# Side-chain swaps in a minibinder against a flavodoxin-like protein

The target was a flavodoxin-like domain-containing protein from Lachnospiraceae. Its site combined a helical surface rich in methionine and phenylalanine with neighbouring loops and a rim of polar and charged residues.

Target sequence: MSKTVVIYKSKTGFTRRYAQWIAEETGCDLFPYEQREKVDFSRYDTVLYGGGFYAGTIGGLKWFKKKLPELSGKKTAVFATGSTPANTPEAEKAMKQNFTPEEREQLKTFYLQSGLDYEKMGGADKFLMSMFRGMMKKTEGEDSEMYRAISTSHDNSSREFLKELFDWLKNG

The binder was a 63-residue miniprotein with three helices.

Starting sequence: SDEERRELSEEYGRDAFRLIRRFRRAGGSVDDPEALDRVIDRYVDARLARQDPELYRAVVAAV

Structure prediction before any mutation:
Amino acid sequence: MSKTVVIYKSKTGFTRRYAQWIAEETGCDLFPYEQREKVDFSRYDTVLYGGGFYAGTIGGLKWFKKKLPELSGKKTAVFATGSTPANTPEAEKAMKQNFTPEEREQLKTFYLQSGLDYEKMGGADKFLMSMFRGMMKKTEGEDSEMYRAISTSHDNSSREFLKELFDWLKNG
Amino acid sequence: SDEERRELSEEYGRDAFRLIRRFRRAGGSVDDPEALDRVIDRYVDARLARQDPELYRAVVAAV
Repeated sequence: MSKTVVIYKSKTGFTRRYAQWIAEETGCDLFPYEQREKVDFSRYDTVLYGGGFYAGTIGGLKWFKKKLPELSGKKTAVFATGSTPANTPEAEKAMKQNFTPEEREQLKTFYLQSGLDYEKMGGADKFLMSMFRGMMKKTEGEDSEMYRAISTSHDNSSREFLKELFDWLKNG
Repeated sequence: SDEERRELSEEYGRDAFRLIRRFRRAGGSVDDPEALDRVIDRYVDARLARQDPELYRAVVAAV
């Protein structure tokens, strides 16, 4: 097995949990985003960055993209955690909007379904979620699947969502 | 477009930050649902009057 590092940014804990599950499975080195500048990429053949979705963007991704020139020739991936169900057009669009076609040629992407934890959100994030609920209520109604999905705290995280990432790590 | 969705998501984040600061300065609490609902309703009405529904829906789903 090649040497692997995971760097992750987590606001409410879901991305950290997935990063920890990857480390348990693979024995990789694990760095929180706050220690990202301590990472010596020359030590690793495989590099993973993980971030949570925040209003359509993956947290900390801009920093990781600036590192891509250093990662040429390495096996590289981004995983993102979000409350939207996996394998839906919405999740696919959210992932796609975060990467250019050129970036997708250099790195693999994985969407990892997680959840929402309002109790751990800061006030600004809670306010943003209220804005989104209001928009969904007016356009699709209180009975819509999307409105219900963003209206309460929930946790749909599962190691099962890592299967493709683990398969990818093995294949090459 | 993917760039348009990304720009919109950043704009929503800035709007939320700006509005919650103004709301709190005016004496509002996020724990006061009636006052919060009024601020949110005004923002949502103004925003939806000028937004492409497909574009904002993709952004809202990515939380």

All structures and binding outcomes here were computed, and none came from an assay. Each round was compared with the working design, the best variant up to that point, and swaps were carried forward only where stated.

## Round 1: Y43I/L48F

In binder helix 2, Tyr43 rested on target Met131, and Leu48 on target Met135 and Thr139. According to the prediction, Y43I/L48F made the binder far worse at holding the target. No reliable bound arrangement emerged. Shrinking one side chain while enlarging the other may have spoiled the fit along the methionines, though neither swap was tested alone.

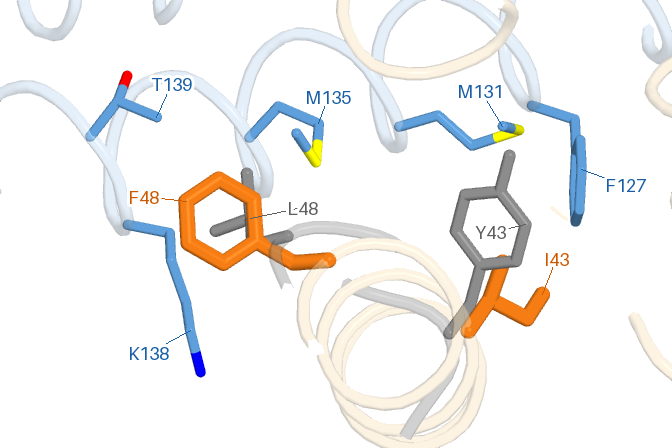
Y43I/L48F with old side chains in gray, new ones in orange, and target residues including Met131, Met135 and Thr139 in blue. Dashes in these pictures mark polar contacts in a single prediction; the description keeps to bonds found in a majority of the models.

## Round 2: Y12I

Tyr12, in binder helix 1, lay against target Phe132 and Met135. The computed verdict on Y12I was detrimental. The variant could not be placed with confidence. With the neighbours it had here, the shorter isoleucine may have left too much of this hydrophobic patch uncovered.

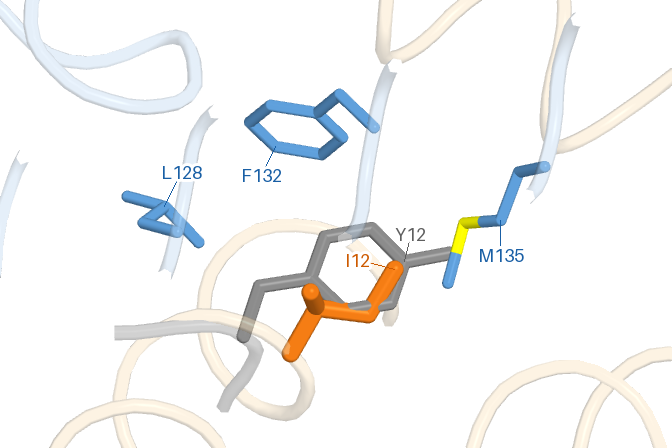
Y12I beside target Leu128, Phe132 and Met135.

## Round 3: D41F

Binder Asp41, in helix 2, only grazed target Lys138. D41F gave a large loss in predicted affinity. The complex became uncertain, and so faint an original contact does not explain the size of the drop. Negative charge near the lysine may have helped even without close pairing.

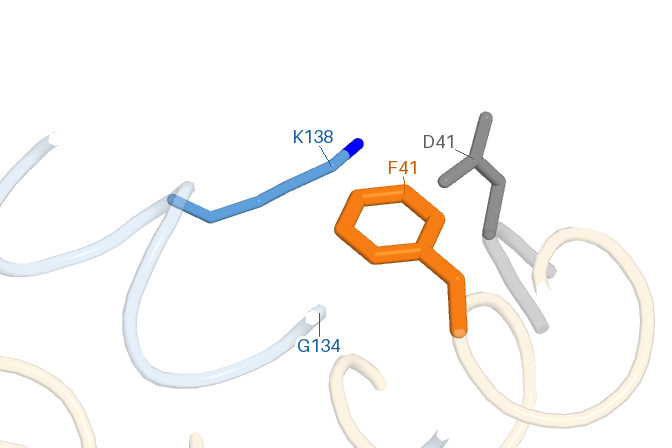
D41F laid onto the earlier design's pose, near target Gly134 and Lys138.

## Round 4: V44D/D45Q

Binder Val44 sat against target Gly134, Met135 and Lys138, while its neighbour Asp45 formed a salt bridge with that lysine. When introduced together, V44D/D45Q severely impaired modelled binding. No convincing complex remained. The pair put a charge in a nonpolar contact and removed one from a salt bridge, and either could have been costly.

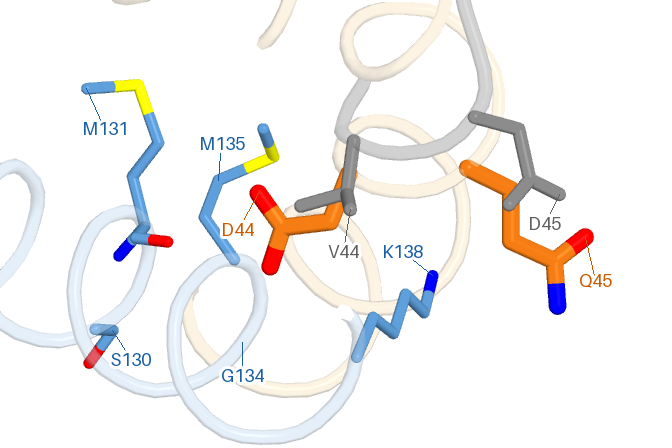
V44D/D45Q facing target Gly134, Met135 and Lys138.

## Round 5: V60M

Val60, in binder helix 3, nestled against target Phe132 and Met136. The prediction was that V60M left the binder much less able to hold the target. Its placement was unresolved. A space suited to compact valine probably could not accommodate a longer side chain, even a hydrophobic one.

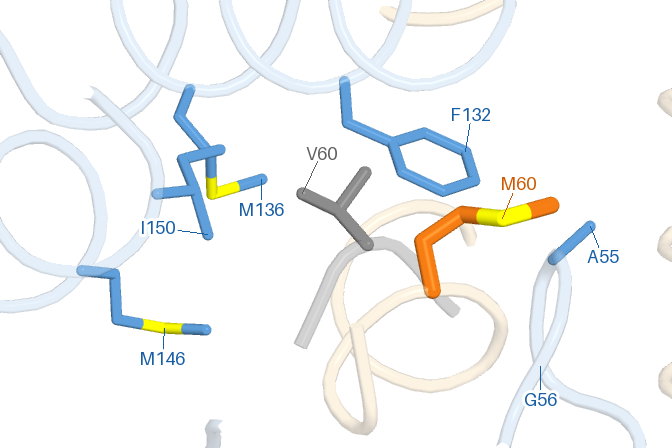
V60M among target Phe132, Met136, Met146 and Ile150.

## Round 6: I20Y/Q51F

Ile20, in binder helix 1, touched target Gly123, Ala124 and Phe127, while the binder's loop residue Gln51 had no lasting partner. I20Y/Q51F was computed to be beneficial and became the working design.

Tyr20 met the same three residues, and Phe51 reached target Met135 and Thr139. Binder Phe23 and Val30 also joined the interface, although the salt bridge from binder Glu10 to target Lys62 was among the losses. A flat ring may have covered the small glycine and alanine better, but this round could not divide the credit.

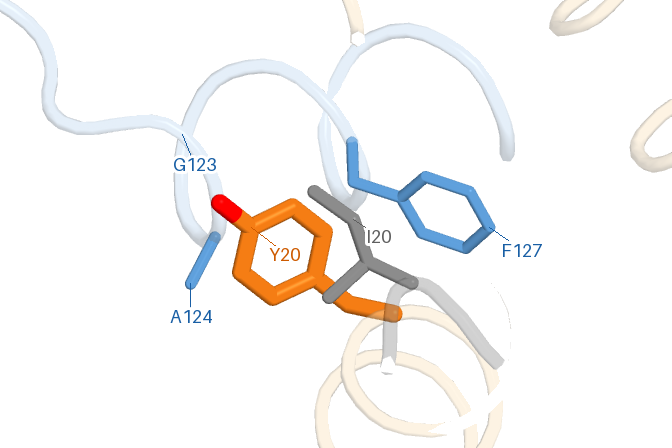
I20Y against target Gly123, Ala124 and Phe127.

## Round 7: Y20L

Binder Tyr20 now covered target Gly123, Ala124 and Phe127. Y20L brought a large loss of predicted affinity. Leucine retained the latter two contacts, but neither it nor binder Val30 reached target Gly123. The ring's shape or reach probably helped seat this end of the binder.

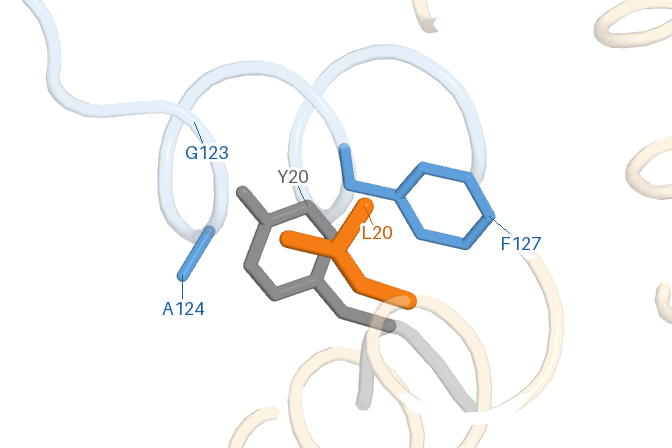
Y20L beside target Gly123, Ala124 and Phe127.

## Round 8: V44R

Binder Val44 occupied the spot over target Gly134, Met135 and Lys138. Introduced alone, V44R greatly weakened predicted binding. No dependable pose was found. Glycine lets helices approach closely, so arginine likely lacked room, besides bringing positive charge near the lysine.

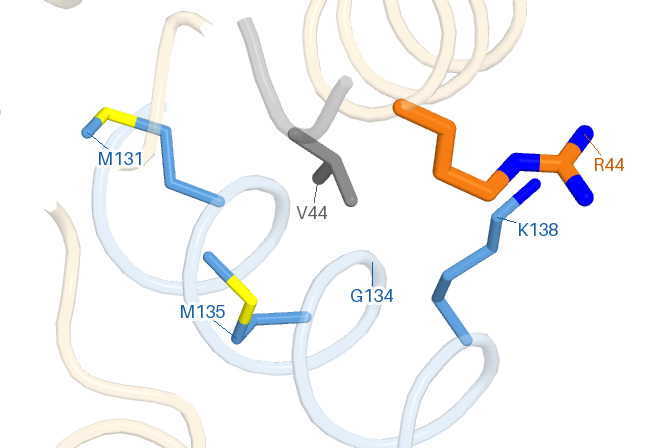
V44R laid onto the earlier design's pose, with target Met131, Gly134, Met135 and Lys138.

## Round 9: D45L

Binder Asp45 paired its charge with target Lys138. According to the prediction, D45L made the binder's hold far worse. Leu45 found no stable partner, and binder Arg5 ended up near the like-charged target Lys93. The missing salt bridge was the simplest explanation, as leucine cannot offset a lysine's charge.

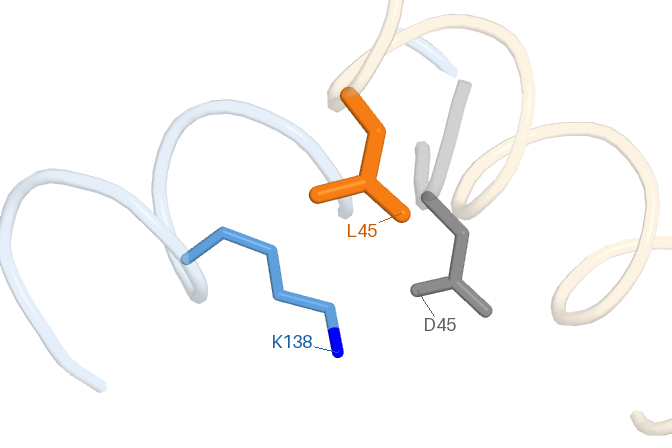
D45L next to target Lys138.

## Round 10: R5L

Arg5, in binder helix 1, leaned on target Lys93 and Gln97 and hydrogen-bonded to the latter. The computed verdict on R5L was inconsequential, and arginine stayed. Leucine touched both residues without the hydrogen bond. That bond may have been worth little, or removing a positive charge near the lysine may have compensated.

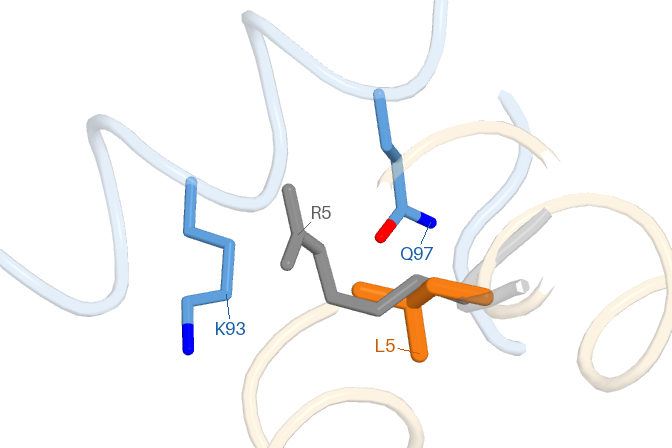
R5L beside target Lys93 and Gln97.

## Round 11: D45L/E54A

Binder Asp45 and Glu54 formed salt bridges with target Lys138 and Lys93, respectively. D45L/E54A led to a steep loss in predicted affinity. Neither replacement kept a steady contact, and binder Arg5 again sat near the charge of target Lys93. D45L had been very damaging alone, so this revealed little about E54A.

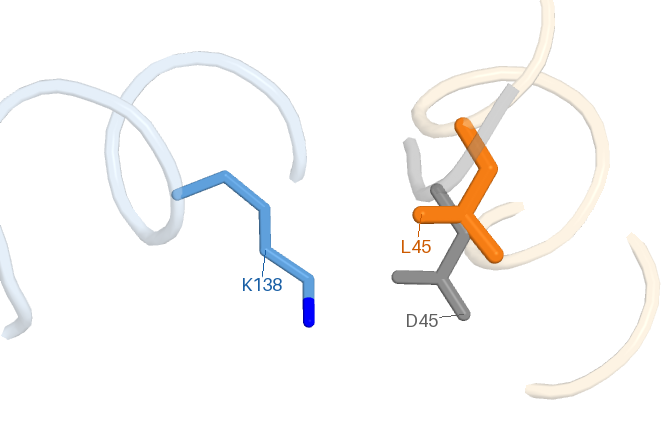
The D45L swap of this pair, with target Lys138.

## Round 12: L19Y/E54D

Binder Leu19 touched target Phe127, and Glu54, in binder helix 3, paired with target Lys93. When introduced, L19Y/E54D had essentially no effect on modelled binding and was not kept. Tyr19 preserved the phenylalanine contact, while the shorter Asp54 scarcely reached the lysine. That salt bridge seemed dispensable, unless the two swaps offset each other.

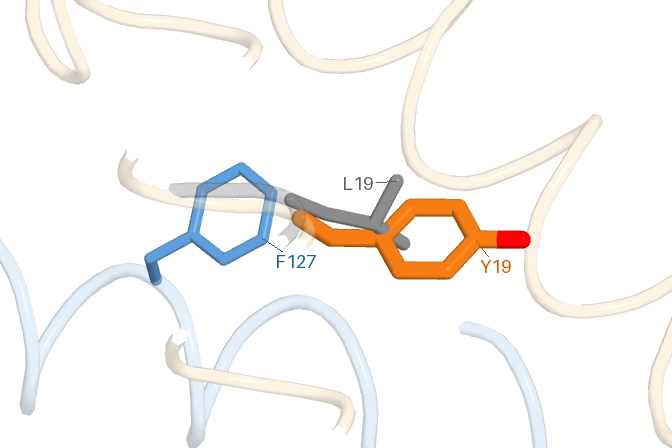
L19Y against target Phe127.

## Round 13: Y20I

This swap returned binder Tyr20, lying over target Gly123, Ala124 and Phe127, to isoleucine while retaining binder Phe51. The prediction had Y20I holding the target far less well. No trustworthy complex was obtained. Phe51 thus appeared unable to sustain the gain of round 6 without the tyrosine.

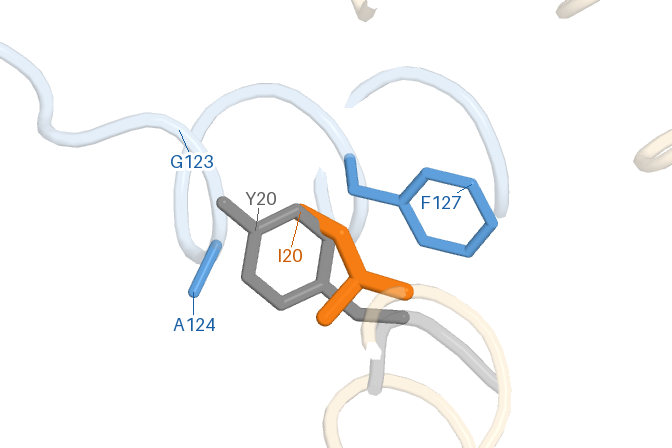
Y20I with target Gly123, Ala124 and Phe127.

## Round 14: V44M/A62R

Binder Val44 fitted against target Gly134, Met135 and Lys138, and Ala62, in the binder's tail, shared a backbone hydrogen bond with target Gly56. V44M/A62R was computed to be strongly detrimental. The binding mode was left undefined. Both swaps added bulk where the chains ran close, so crowding at either site was plausible.

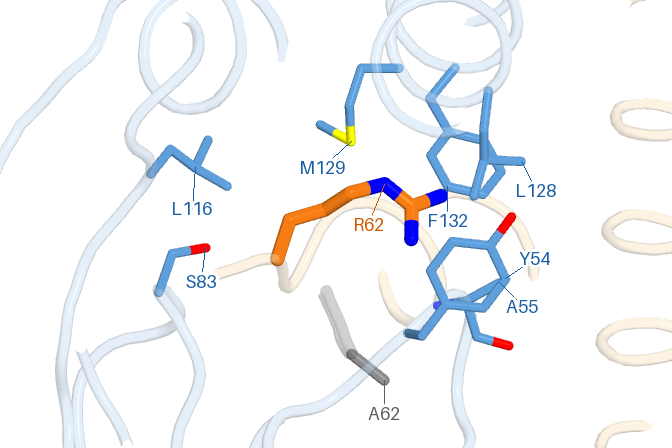
A62R laid onto the earlier design's pose, near target Tyr54, Ala55, Ser83 and Phe132.

## Round 15: R6M/R47M

Binder Arg6 and Arg47 merely brushed target Gln97 and Met135, respectively. R6M/R47M produced a gain in predicted affinity, and both swaps entered the working design.

Met6 settled against target Thr57, Gln97 and Asn98, and Met47 against target Met131 and Met135. Binder Glu10 regained its salt bridge with target Lys62, while a few packing contacts elsewhere lapsed. Flexible, uncharged methionines probably lay against the surface more readily than arginines, which prefer water. Their separate contributions were not resolved.

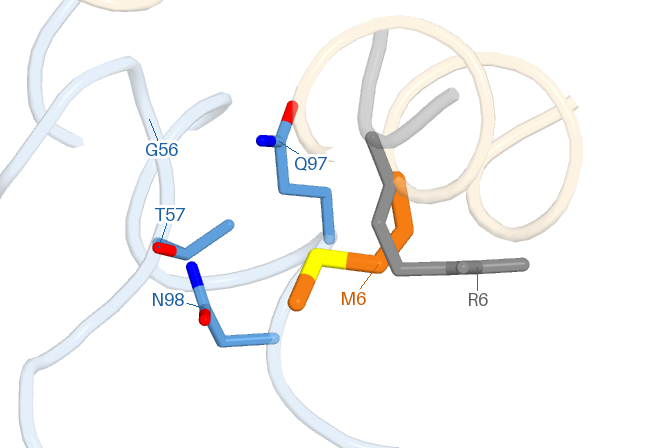
R6M beside target Gly56, Thr57, Gln97 and Asn98.

## Round 16: I40M/L48Y

In binder helix 2, Ile40 contacted target Phe127, Ser130 and Met131, and Leu48 contacted target Met135, Lys138 and Thr139. Once introduced, I40M/L48Y impaired predicted binding. Met40 kept the same partners, but Tyr48 lost target Met135, and binder Asp41 and Val44 lost their salt bridge and packing with target Lys138. One or both swaps may have shifted how the helix sat.

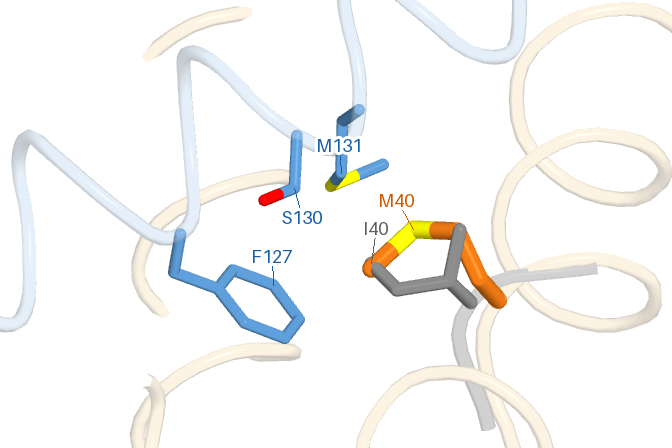
I40M against target Phe127, Ser130 and Met131.

## Round 17: Y12I

In the working design, binder Tyr12 now touched target Ala55, Leu128 and Met135. According to the prediction, Y12I made the binder better at holding the target, and it was kept.

Ile12 rested on target Phe132. Binder Ser9 gained a hydrogen bond to the backbone of target Ala55, and binder Ala16 met target Leu128, though binder Asp31 lost a salt bridge with target Lys126. The same swap had hurt in round 2. The swaps adopted since then may have supplied enough support for a smaller residue to let helix 1 settle.

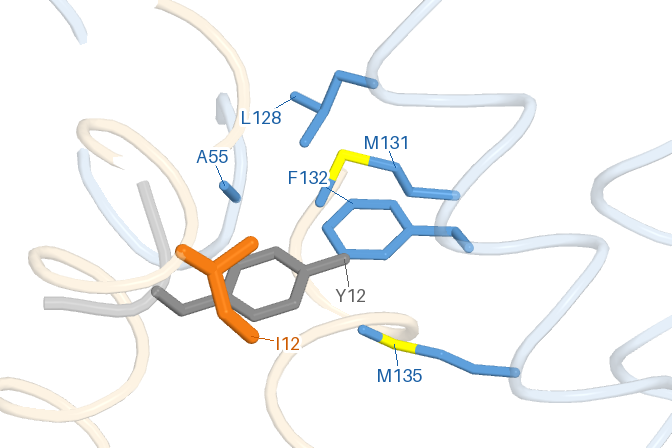
Y12I among target Ala55, Leu128, Met131, Phe132 and Met135.

## Round 18: V59W

Val59, in binder helix 3, lay against target Ala55 and Phe132. The modelled verdict on V59W was detrimental. Tryptophan touched target Met135 instead, and binder Ile12 lost target Phe132. The large ring probably did not fit valine's place and disturbed the neighbouring packing.

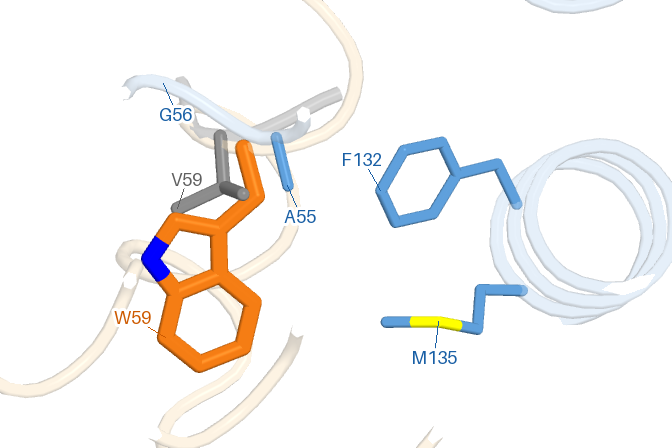
V59W near target Ala55, Gly56, Phe132 and Met135.

## Round 19: E10D/V60W

Binder Glu10 paired with target Lys62, and binder Val60 sat among target Phe132, Met136, Met146 and Ile150. E10D/V60W caused a large loss in predicted affinity. Asp10 made no lasting contact, and Trp60 kept only Phe132 of that cluster, also meeting target Ala55 and Leu128. A too-short acid and an oversized ring could each have contributed.

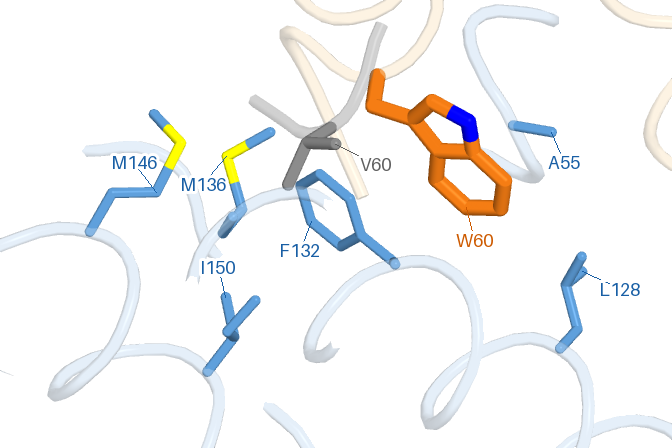
V60W with target Ala55, Leu128, Phe132, Met136, Met146 and Ile150.

## Final design: R6M/Y12I/I20Y/R47M/Q51F

The working design from round 17 was the best overall, with a confidently modelled interface and far better predicted binding than the start.

Final sequence: SDEERMELSEEIGRDAFRLYRRFRRAGGSVDDPEALDRVIDRYVDAMLARFDPELYRAVVAAV

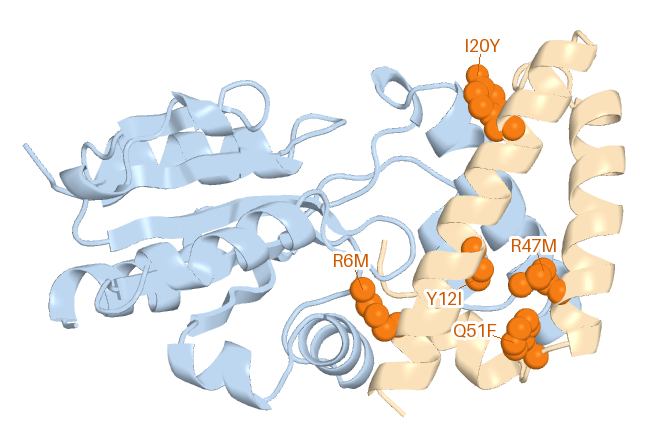
The final complex, with the target in pale blue, the binder in pale orange and side chains that differ from the start as orange spheres.

## What this target wants from a binder

The predictions favored a hydrophobic binder face over target Phe127, Met131, Phe132 and Met135. At binder position 20, tyrosine outperformed leucine and isoleucine. Methionines at 6 and 47, tested as a pair, did better than arginines. Isoleucine at 12 helped only with the other adopted swaps present, while Phe51 had no steady contact in the final model.

Compact valines were favored at binder positions 44, 59 and 60, alongside a tail whose backbone hydrogen-bonded to target Gly56, Ser83 and Thr84. Aspartates at binder positions 41 and 45 suited target Lys138, whereas binder positions 5, 19 and 54 tolerated the swaps tried in rounds 10 and 12.

The predictions argued against adding bulk or charge at those valines, replacing either aspartate with a hydrophobic residue, and assuming that a swap would behave alike in different backgrounds.